The target was a putative pre-16S rRNA nuclease from Actinomycetota, with the sequence: MRLLGIDLGGSRTGLALSDPTGMICSPLKTLQEKDEARLIESIATVVEEKDVTKVVLGLPRPLSGGTNRQVESVLSFKARLERRLSVPVVTWDERFTSKLAEQGKTRSNERDAVAASYMLQNYLDSRTDAVGDEEIDGLQTT

The starting binder was an antibody Fv: VH: DVQLKQSGPGLVQPSQSLSITCTVSGFELLDYAVHWVRQSPGKGLEWLGVISQHGDKYYNAAFISRLTISKDNSKSQVFFKMNSLQANDTGIYYCGRDDMGIMLDYWGQGTSVTVSS VL: DIQMTQTTSSLSASLGDRVTISCRASQDISNYLNWYQQKPDGTVKLLIYYASSLQSGVPSRFSGSGSGTDYSLTISNLEQEDIATYFCQQMYDFTSTFGGGTKLEIK

The predicted pose of the binder on its target:
């Protein structure tokens, strides 16, 4: 089970890929493509070549506080990507728990593929709490 | 593919509790928040609350004293419990999937609830 | 709370007509406005999200418009299956609210 993380940018889009167990991820590559249709086809190629079973799309923060143009762009991209792919596309809102914010994780000086890997790793880490039936008041650290 | 199927009682005595289970398929509760909405003759559609993908709960202030929302991620089930029902709680209760925090893209079939006076 | 007003509670129209349903918010909701269709059997479906985006699988005769506080749903070329009640909803706040609904009848 491999997951693909997408950090959508204006002219550059970062990709990260999980290991086959879906527990850890690493940067894959940065796509330098302004044309949405070509960007979506490039992503579809990666999904097929890497046997990706789920795509995790990072949302710009906060979506509710973004400009209408930014929101419209994300909605359009997600809708078109979902139509093109045969695997689920889920969104990951990095409006984080206070615990992740306290860890001080930043995107300063990061390349787009590295930013995608931080986003995808946060998603993967959040799913390890699903093993328990009850939420535990506490800090989850990576 | 995406479905929300609701179960629960249709007839409730005054002052009793209402429990509804929303069983989801085609998506994971770790990826989507689930909302509860009711429709009553007197008030139309009324938002009741939400449980986030992380298990955080937010309630309409008018219901917070008697409403509990919970879930079991491994069973794909969301639980709705409301205490101290009265006649004006009669209506149809829905669960709905939240996509991106901006819309309820799929709804359960509704659970008709009658509180006899 | 943000109040959502649909001033027309009931509307009657003929097959093939163009129908517009209005929704007003008590404050600017920045296009966080959705439209839902409730069929007589109680089934609810999303039609339009974010003021004007068409949900997948919804016929293109449905469209949404507006901004700020004033929003509209338009149904062109009205069909028999469009007999339903139409609700607007804001999701600008955590506490979401709905309009009172507009019941559409044919003829």
């Amino acid at each position: 089970m491999r997951l693909l993380g997408i950090d959508l940018g204006g002219s550059r889009t970062g990709l990260a890929l999980s290991d086959p167990t879906g527990m850890i991820c690493s940067p894959l590559k940065t796509l330098q493509e302004k044309d949405e249709a070509r960007l979506i086809e490039s992503i579809a190629t990666v999904v097929e070549e890497k046997d990706v079973t789920k795509v995790v799309l990072g949302l710009p923060r906060p979506l509710s506080g973004g400009t209408n143009r930014q929101v419209e762009s994300v909605l359009s991209f997600k809708a078109r990507l979902e139509r093109r792919l045969s695997v689920p596309v889920v969104t990951w809102d990095e409006r984080f728990t206070s615990k992740l914010a306290e860890q001080g994780k930043t995107r300063s000086n990061e390349r787009d593929a590295v930013a995608a890997s931080y986003m995808l790793q946060n998603y993967l880490d959040s799913r390890t709490d699903a093993v328990g039936d009850e939420e535990i008041d506490g800090l989850q650290t990576t | 593919d995406v479905q929300l199927k609701q179960s629960g009682p249709g007839l409730v005595q005054p002052s009793q509790s209402l429990s509804i289970t929303c069983t989801v398929s085609g998506f994971e509760l770790l990826d989507y928040a689930v909302h509860w909405v009711r429709q009553s003759p007197g008030k139309g559609l009324e938002w009741l609350g939400v449980i986030s993908q992380h298990g955080d709960k937010y309630y309409n202030a008018a219901f917070i004293s008697r409403l509990t929302i919970s879930k079991d991620n491994s069973k794909s089930q969301v639980f709705f419990k409301m205490n101290s029902l009265q006649a004006n709680d009669t209506g149809i209760y829905y669960c709905g999937r939240d996509d991106m925090g901006i819309m309820l893209d799929y709804w359960g079939q509704g659970t008709s609830v009658t509180v006899s006076s | 709370d943000i109040q959502m007003t649909q001033t027309t509670s009931s509307l009657s129209a003929s097959l093939g007509d163009r129908v517009t349903i209005s929704c007003r918010a008590s404050q600017d909701i920045s296009n966080y406005l959705n439209w839902y269709q409730q069929k007589p059997d109680g089934t609810v479906k999303l039609l339009i999200y974010y003021a004007s985006s068409l949900q997948s699988g919804v016929p293109s005769r449905f469209s949404g418009s507006g901004s700020g506080t004033d929003y509209s749903l338009t149904i062109s070329n009205l069909e028999q299956e469009d007999i339903a009640t139409y609700f607007c909803q804001q999701m600008y706040d955590f506490t979401s609210t709905f309009g009172g609904g507009t019941k559409l009848e044919i003829k």

Residues are numbered sequentially along each chain, and those of the binder are prefixed VH or VL. In the starting model, acidic residues of CDR-H1 faced target Lys54 and Arg127, while CDR-H2 lay against target Trp92. CDR-H3 and several VL tyrosines covered a largely helical surface running from target Leu63 to Lys78. All structures and effects on binding are computational estimates, presumably reasonable but never measured. Each mutant was compared with its parent, the best design up to that point.

### VH L30W/VL N31D

Predicted affinity decreased sharply with VH L30W/VL N31D. In the parent, VH Leu30 rested against target Arg127, whereas VL Asn31 only grazed target Asn68. The mutant could not be placed reliably on the target. A bulky indole may fit poorly beside the arginine, but the two substitutions were not separated.

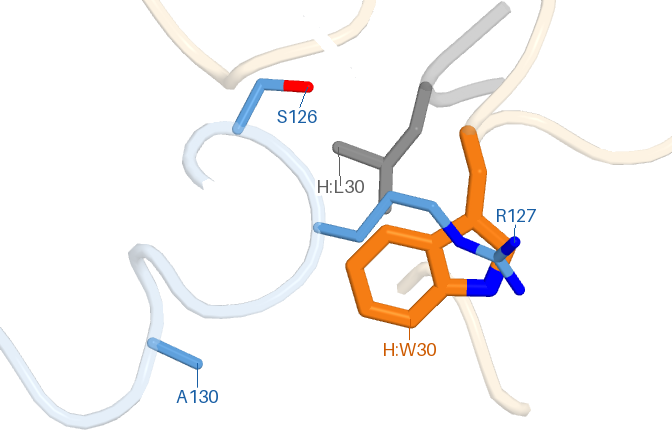
VH L30W near target Ser126, Arg127 and Ala130, with the old side chain gray, the new one orange and target residues blue. In every panel, a dashed line is a polar contact in that particular model; the description keeps to bonds found in a majority of the models.

### VH L30I

VH L30I was predicted to diminish binding, and no dependable binding mode emerged. Isoleucine matches leucine in size but branches closer to the backbone, so the contact with target Arg127 may depend on shape as well as hydrophobicity.

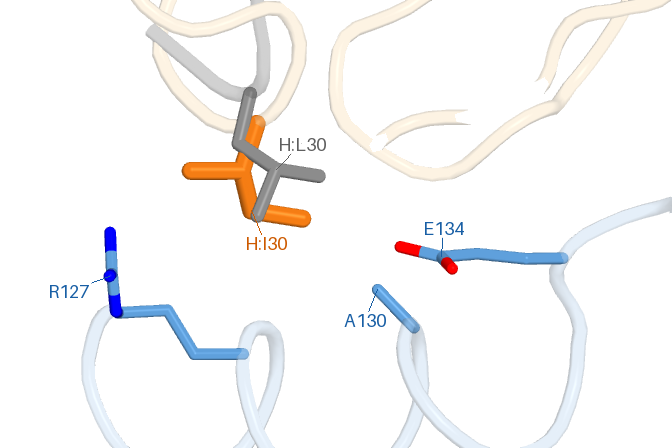
VH L30I with target Arg127, Ala130 and Glu134.

### VH D31G/VL Y50G

VH D31G/VL Y50G was predicted to be strongly deleterious. VH Asp31 had formed salt bridges with target Lys54 and Arg127 and a hydrogen bond with Tyr123. VL Tyr50 had hydrogen-bonded to target Asn68 and covered Val71, Glu72 and Leu75. Glycine offers none of these side-chain interactions, which probably explains why the complex became uncertain, although the share of each loss is unknown.

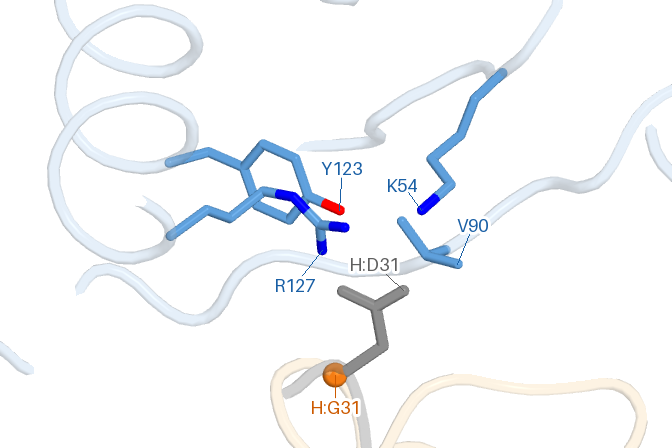
VH D31G overlaid on the parent pose, with target Lys54, Val90, Tyr123 and Arg127.

### VH H54I

Predicted affinity increased with VH H54I. The histidine had lain against target Trp92; after a shift in pose, the isoleucine met target Phe96. VH Gln53 also reached this phenylalanine, and VH Asn73 touched target Glu134. A nonpolar side chain plausibly suited the aromatic patch better than a polar imidazole. This mutant became the parent.

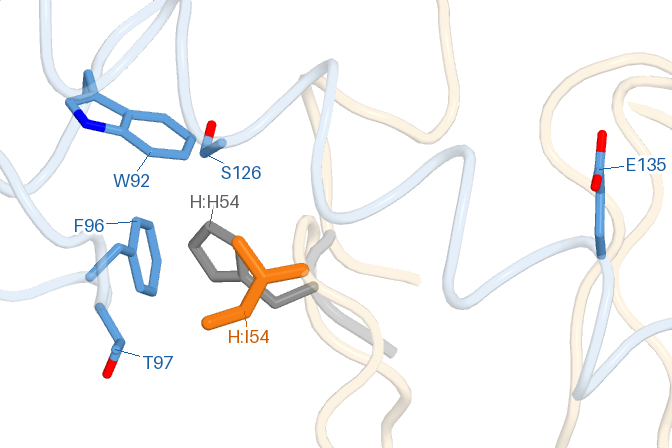
VH H54I with target Trp92, Phe96, Thr97 and Ser126.

### VH Y32R

VH Y32R was predicted to diminish binding greatly. The tyrosine had leaned on target Val90, and the mutant had no well-defined position on the target. A flexible, charged side chain is probably a poor replacement for a ring against this nonpolar residue.

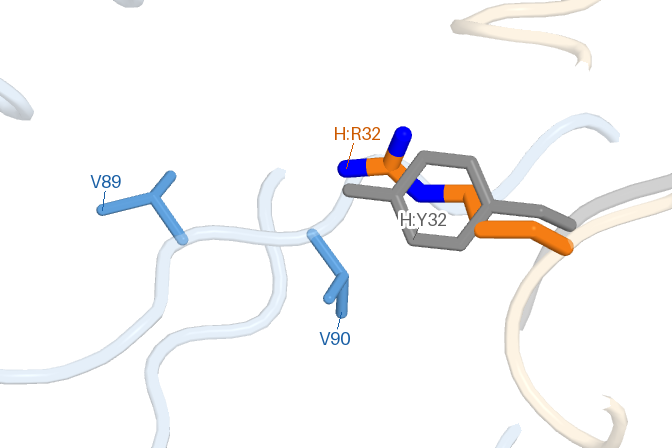
VH Y32R beside target Val89 and Val90.

### VH I54G/I102H

A large decrease in predicted affinity followed VH I54G/I102H. VH Ile54 had contacted target Phe96, and VH Ile102 target Leu75. Removing one side chain and making the other polar presumably weakened hydrophobic packing, but the model was too uncertain to show new contacts.

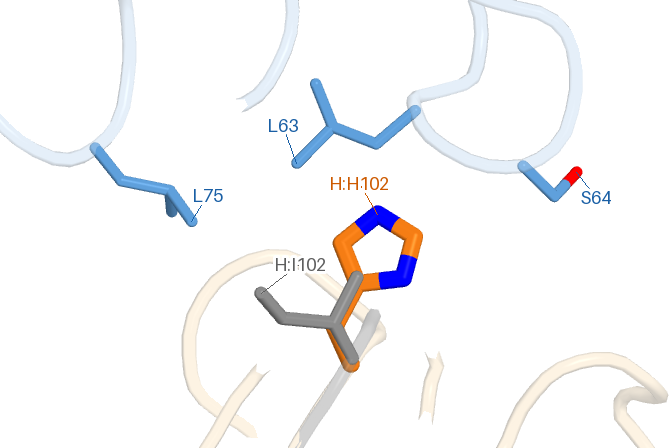
VH I102H overlaid on the parent pose, with target Leu63, Ser64 and Leu75.

### VH E28N/L30P

The pair VH E28N/L30P was predicted to be highly deleterious. VH Glu28 had formed salt bridges with target Lys54 and Arg127, which neutral asparagine cannot reproduce. Proline replaced the leucine beside that arginine and may also have distorted CDR-H1. Either change could account for the lack of a reliable complex.

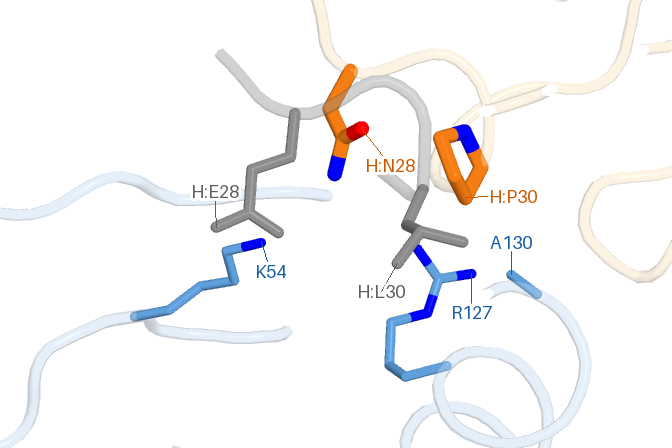
VH E28N/L30P with target Lys54, Arg127 and Ala130.

### VH Y32F/I54M

With VH Y32F/I54M, predicted affinity decreased markedly. VH Phe32 did not keep the tyrosine's contact with target Val90, and VH Met54 lay against target Trp92 and Ser126 instead of Phe96. As the Fv moved, target Phe96 exchanged VH Gln53 for VH Ser52, VH Tyr58 and VL Phe94, and a backbone hydrogen bond between VH Asn73 and target Glu134 disappeared. The new contacts apparently did not compensate, and neither substitution can be blamed alone.

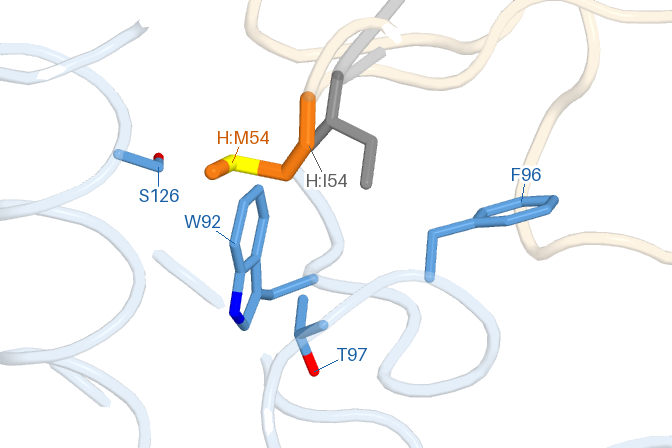
VH I54M with target Trp92, Phe96, Thr97 and Ser126.

### VL F94D

VL F94D was predicted to boost binding and was carried forward. Neither phenylalanine nor aspartate touched the target consistently, and elsewhere VH Asn73 lost its packing against target Glu134. The contacts do not explain the gain.

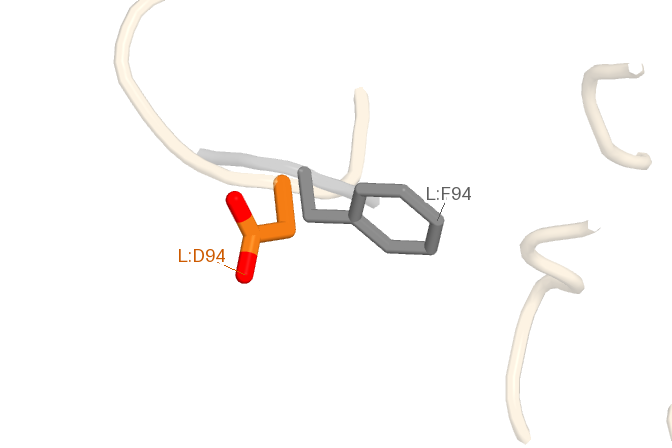
VL F94D, with no target residue close enough to be drawn.

### VH D99E

Predicted affinity decreased with VH D99E. Glutamate kept the salt bridge to target Lys78 and also touched Leu75, but the pose changed. VH Met100 left target Lys78 and gained Leu59 and Val74, VH Ile102 reached target Val71, and VL Tyr50 lost target Leu75. The extra methylene may have preserved the charge pair at the expense of the surrounding fit.

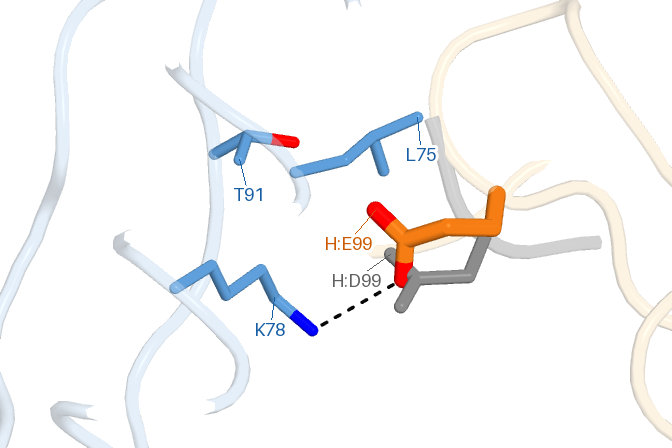
VH D99E with target Leu75, Lys78 and Thr91.

### VH I102L/VL N31P

VH I102L/VL N31P was predicted to be deleterious. VH Leu102 retained target Leu75 but traded Leu63 for Arg61, while VL Pro31 brushed target Thr67 instead of Asn68. The repositioned Fv gained contacts with target Leu59 and Gly65, and a backbone hydrogen bond linked VH Gly101 to target Arg61. Altered branching or a stiffer CDR-L1 may have outweighed these additions.

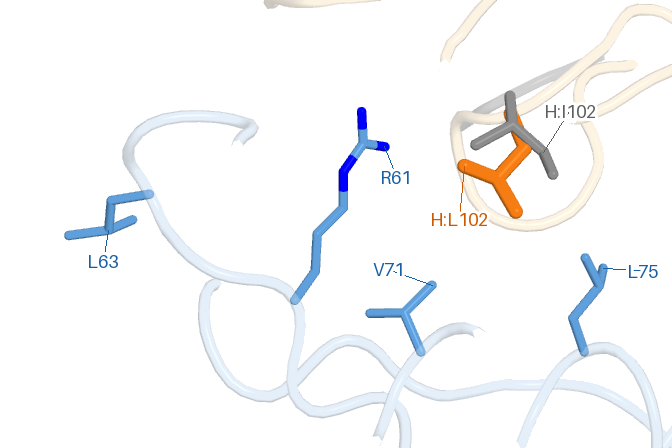
VH I102L among target Arg61, Leu63, Val71 and Leu75.

### VH D99E/VL S30G

Combining VH D99E/VL S30G decreased predicted affinity steeply. The salt bridge to target Lys78 survived, and neighbouring residues rearranged as with VH D99E alone. VL Gly30 lost the serine's marginal contact with target Asn68. Since the single mutant suffered less, glycine probably added to the penalty, perhaps by loosening CDR-L1.

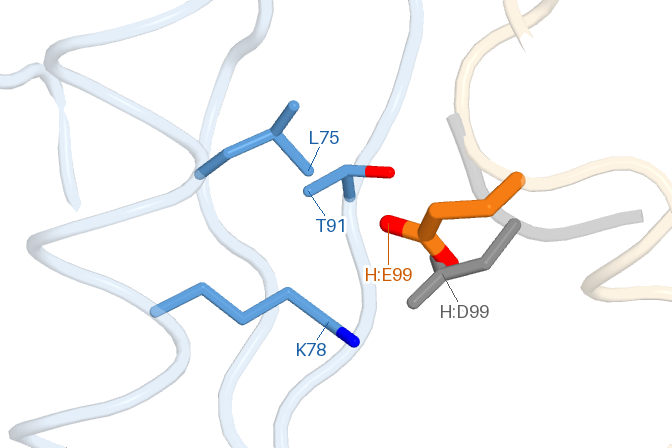
VH D99E in the double mutant, with target Leu75, Lys78 and Thr91.

### VH I54H

The reversion VH I54H was predicted to diminish binding substantially. In this parent, VH Ile54 spanned target Trp92 and Phe96. Histidine reached only the tryptophan, and VH Gln53 also lost the phenylalanine, supporting the inference that engaging both rings mattered.

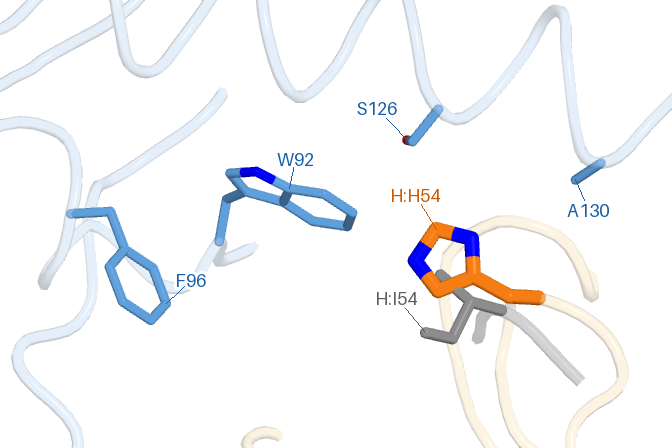
VH I54H with target Trp92, Phe96, Ser126 and Ala130.

### VH D99Q

VH D99Q caused a large decrease in predicted affinity. The aspartate's salt bridge with target Lys78 gave way to a glancing contact, and the Fv shifted. Neutralization should have relieved any repulsion from nearby target Glu82, so the charge pair appears to have been worth more than that relief.

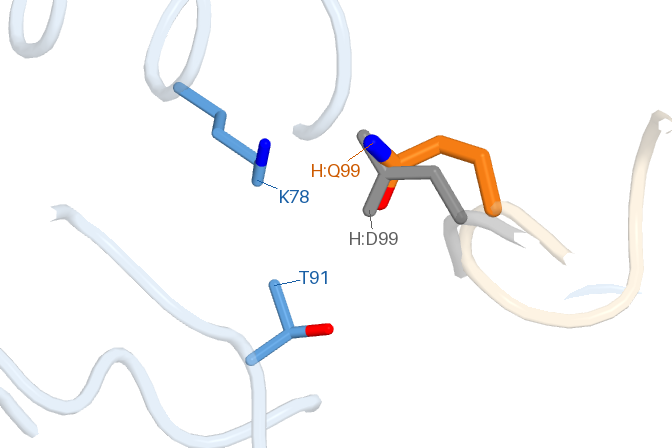
VH D99Q beside target Lys78 and Thr91.

### VH S52N/VL S53N

VH S52N/VL S53N was predicted to be beneficial, and both substitutions entered the parent. Neither serine had made a lasting target contact. With their longer reach, VL Asn53 hydrogen-bonded to target Glu72 and VH Asn52 lightly touched target Phe96. The hydrogen bond is a plausible contributor, but neither substitution was examined alone.

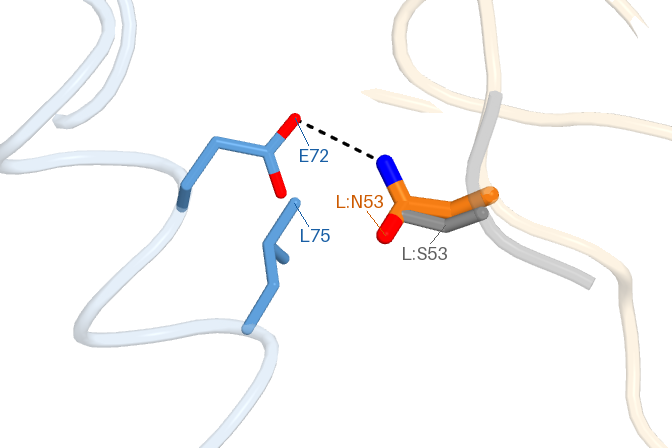
VL S53N with target Glu72 and Leu75.

### VH D31E/VL N31G

Predicted affinity decreased greatly with VH D31E/VL N31G. VH Glu31 kept the contacts with target Lys54, Val90 and Tyr123 but lost the salt bridge to Arg127, and VL Gly31 no longer grazed target Asn68. Also lost were the salt bridge from VH Glu28 to target Lys54 and the hydrogen bonds from VL Tyr32 to the target Leu63 backbone and from VL Asn53 to target Glu72. A longer acid, a more flexible loop or both may have disturbed this network.

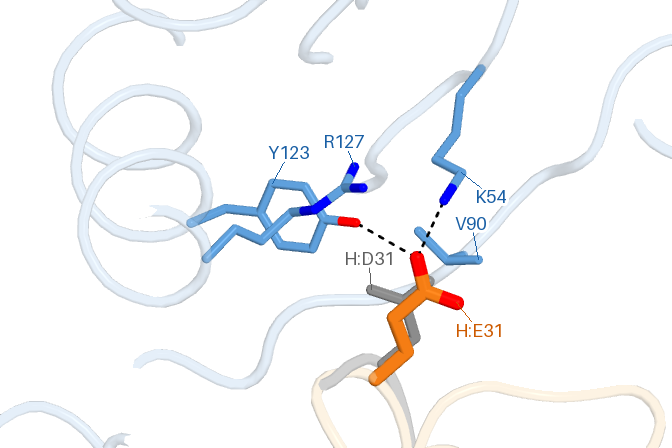
VH D31E with target Lys54, Val90, Tyr123 and Arg127.

### The resulting design

The best design carried VH S52N/H54I and VL S53N/F94D. Its interface was modelled with confidence, and its predicted affinity was far above that of the starting Fv. Its sequence was: VH: DVQLKQSGPGLVQPSQSLSITCTVSGFELLDYAVHWVRQSPGKGLEWLGVINQIGDKYYNAAFISRLTISKDNSKSQVFFKMNSLQANDTGIYYCGRDDMGIMLDYWGQGTSVTVSS VL: DIQMTQTTSSLSASLGDRVTISCRASQDISNYLNWYQQKPDGTVKLLIYYASNLQSGVPSRFSGSGSGTDYSLTISNLEQEDIATYFCQQMYDDTSTFGGGTKLEIK

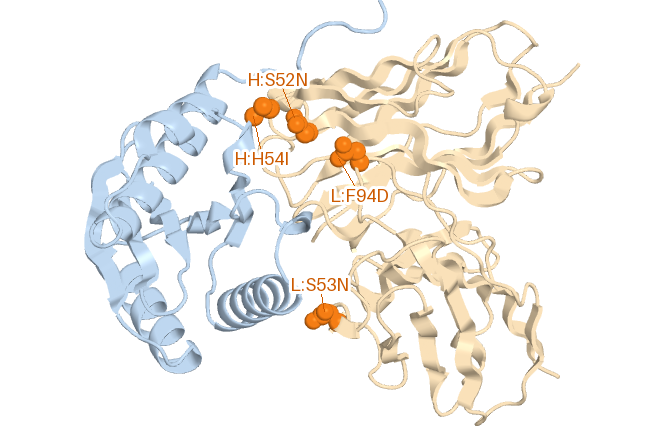
The final complex, with the target pale blue, the binder pale orange and side chains that differ from the start as orange spheres.

The predictions favored acids opposite the target's basic residues: VH Glu28 and Asp31 against target Lys54 and Arg127, and VH Asp99 against target Lys78, where both charge and short length seemed important. They favored nonpolar packing by VH Ile54 on target Trp92 and Phe96, VH Leu30 on target Arg127 and VH Tyr32 on target Val90. Target Leu75 remained covered by VH Met100 and Ile102 and VL Tyr49 and Tyr50, with VL Tyr32, Tyr50 and Asn53 supplying hydrogen bonds nearby, although none of these was varied alone. VL Asp94 was preferred without an evident contact.

The single substitutions that the predictions argued against were isoleucine at VH 30, arginine at VH 32, histidine at VH 54, and glutamate or glutamine at VH 99. Every mutant that introduced glycine or proline into a binding loop also lost predicted affinity, though each carried a second substitution.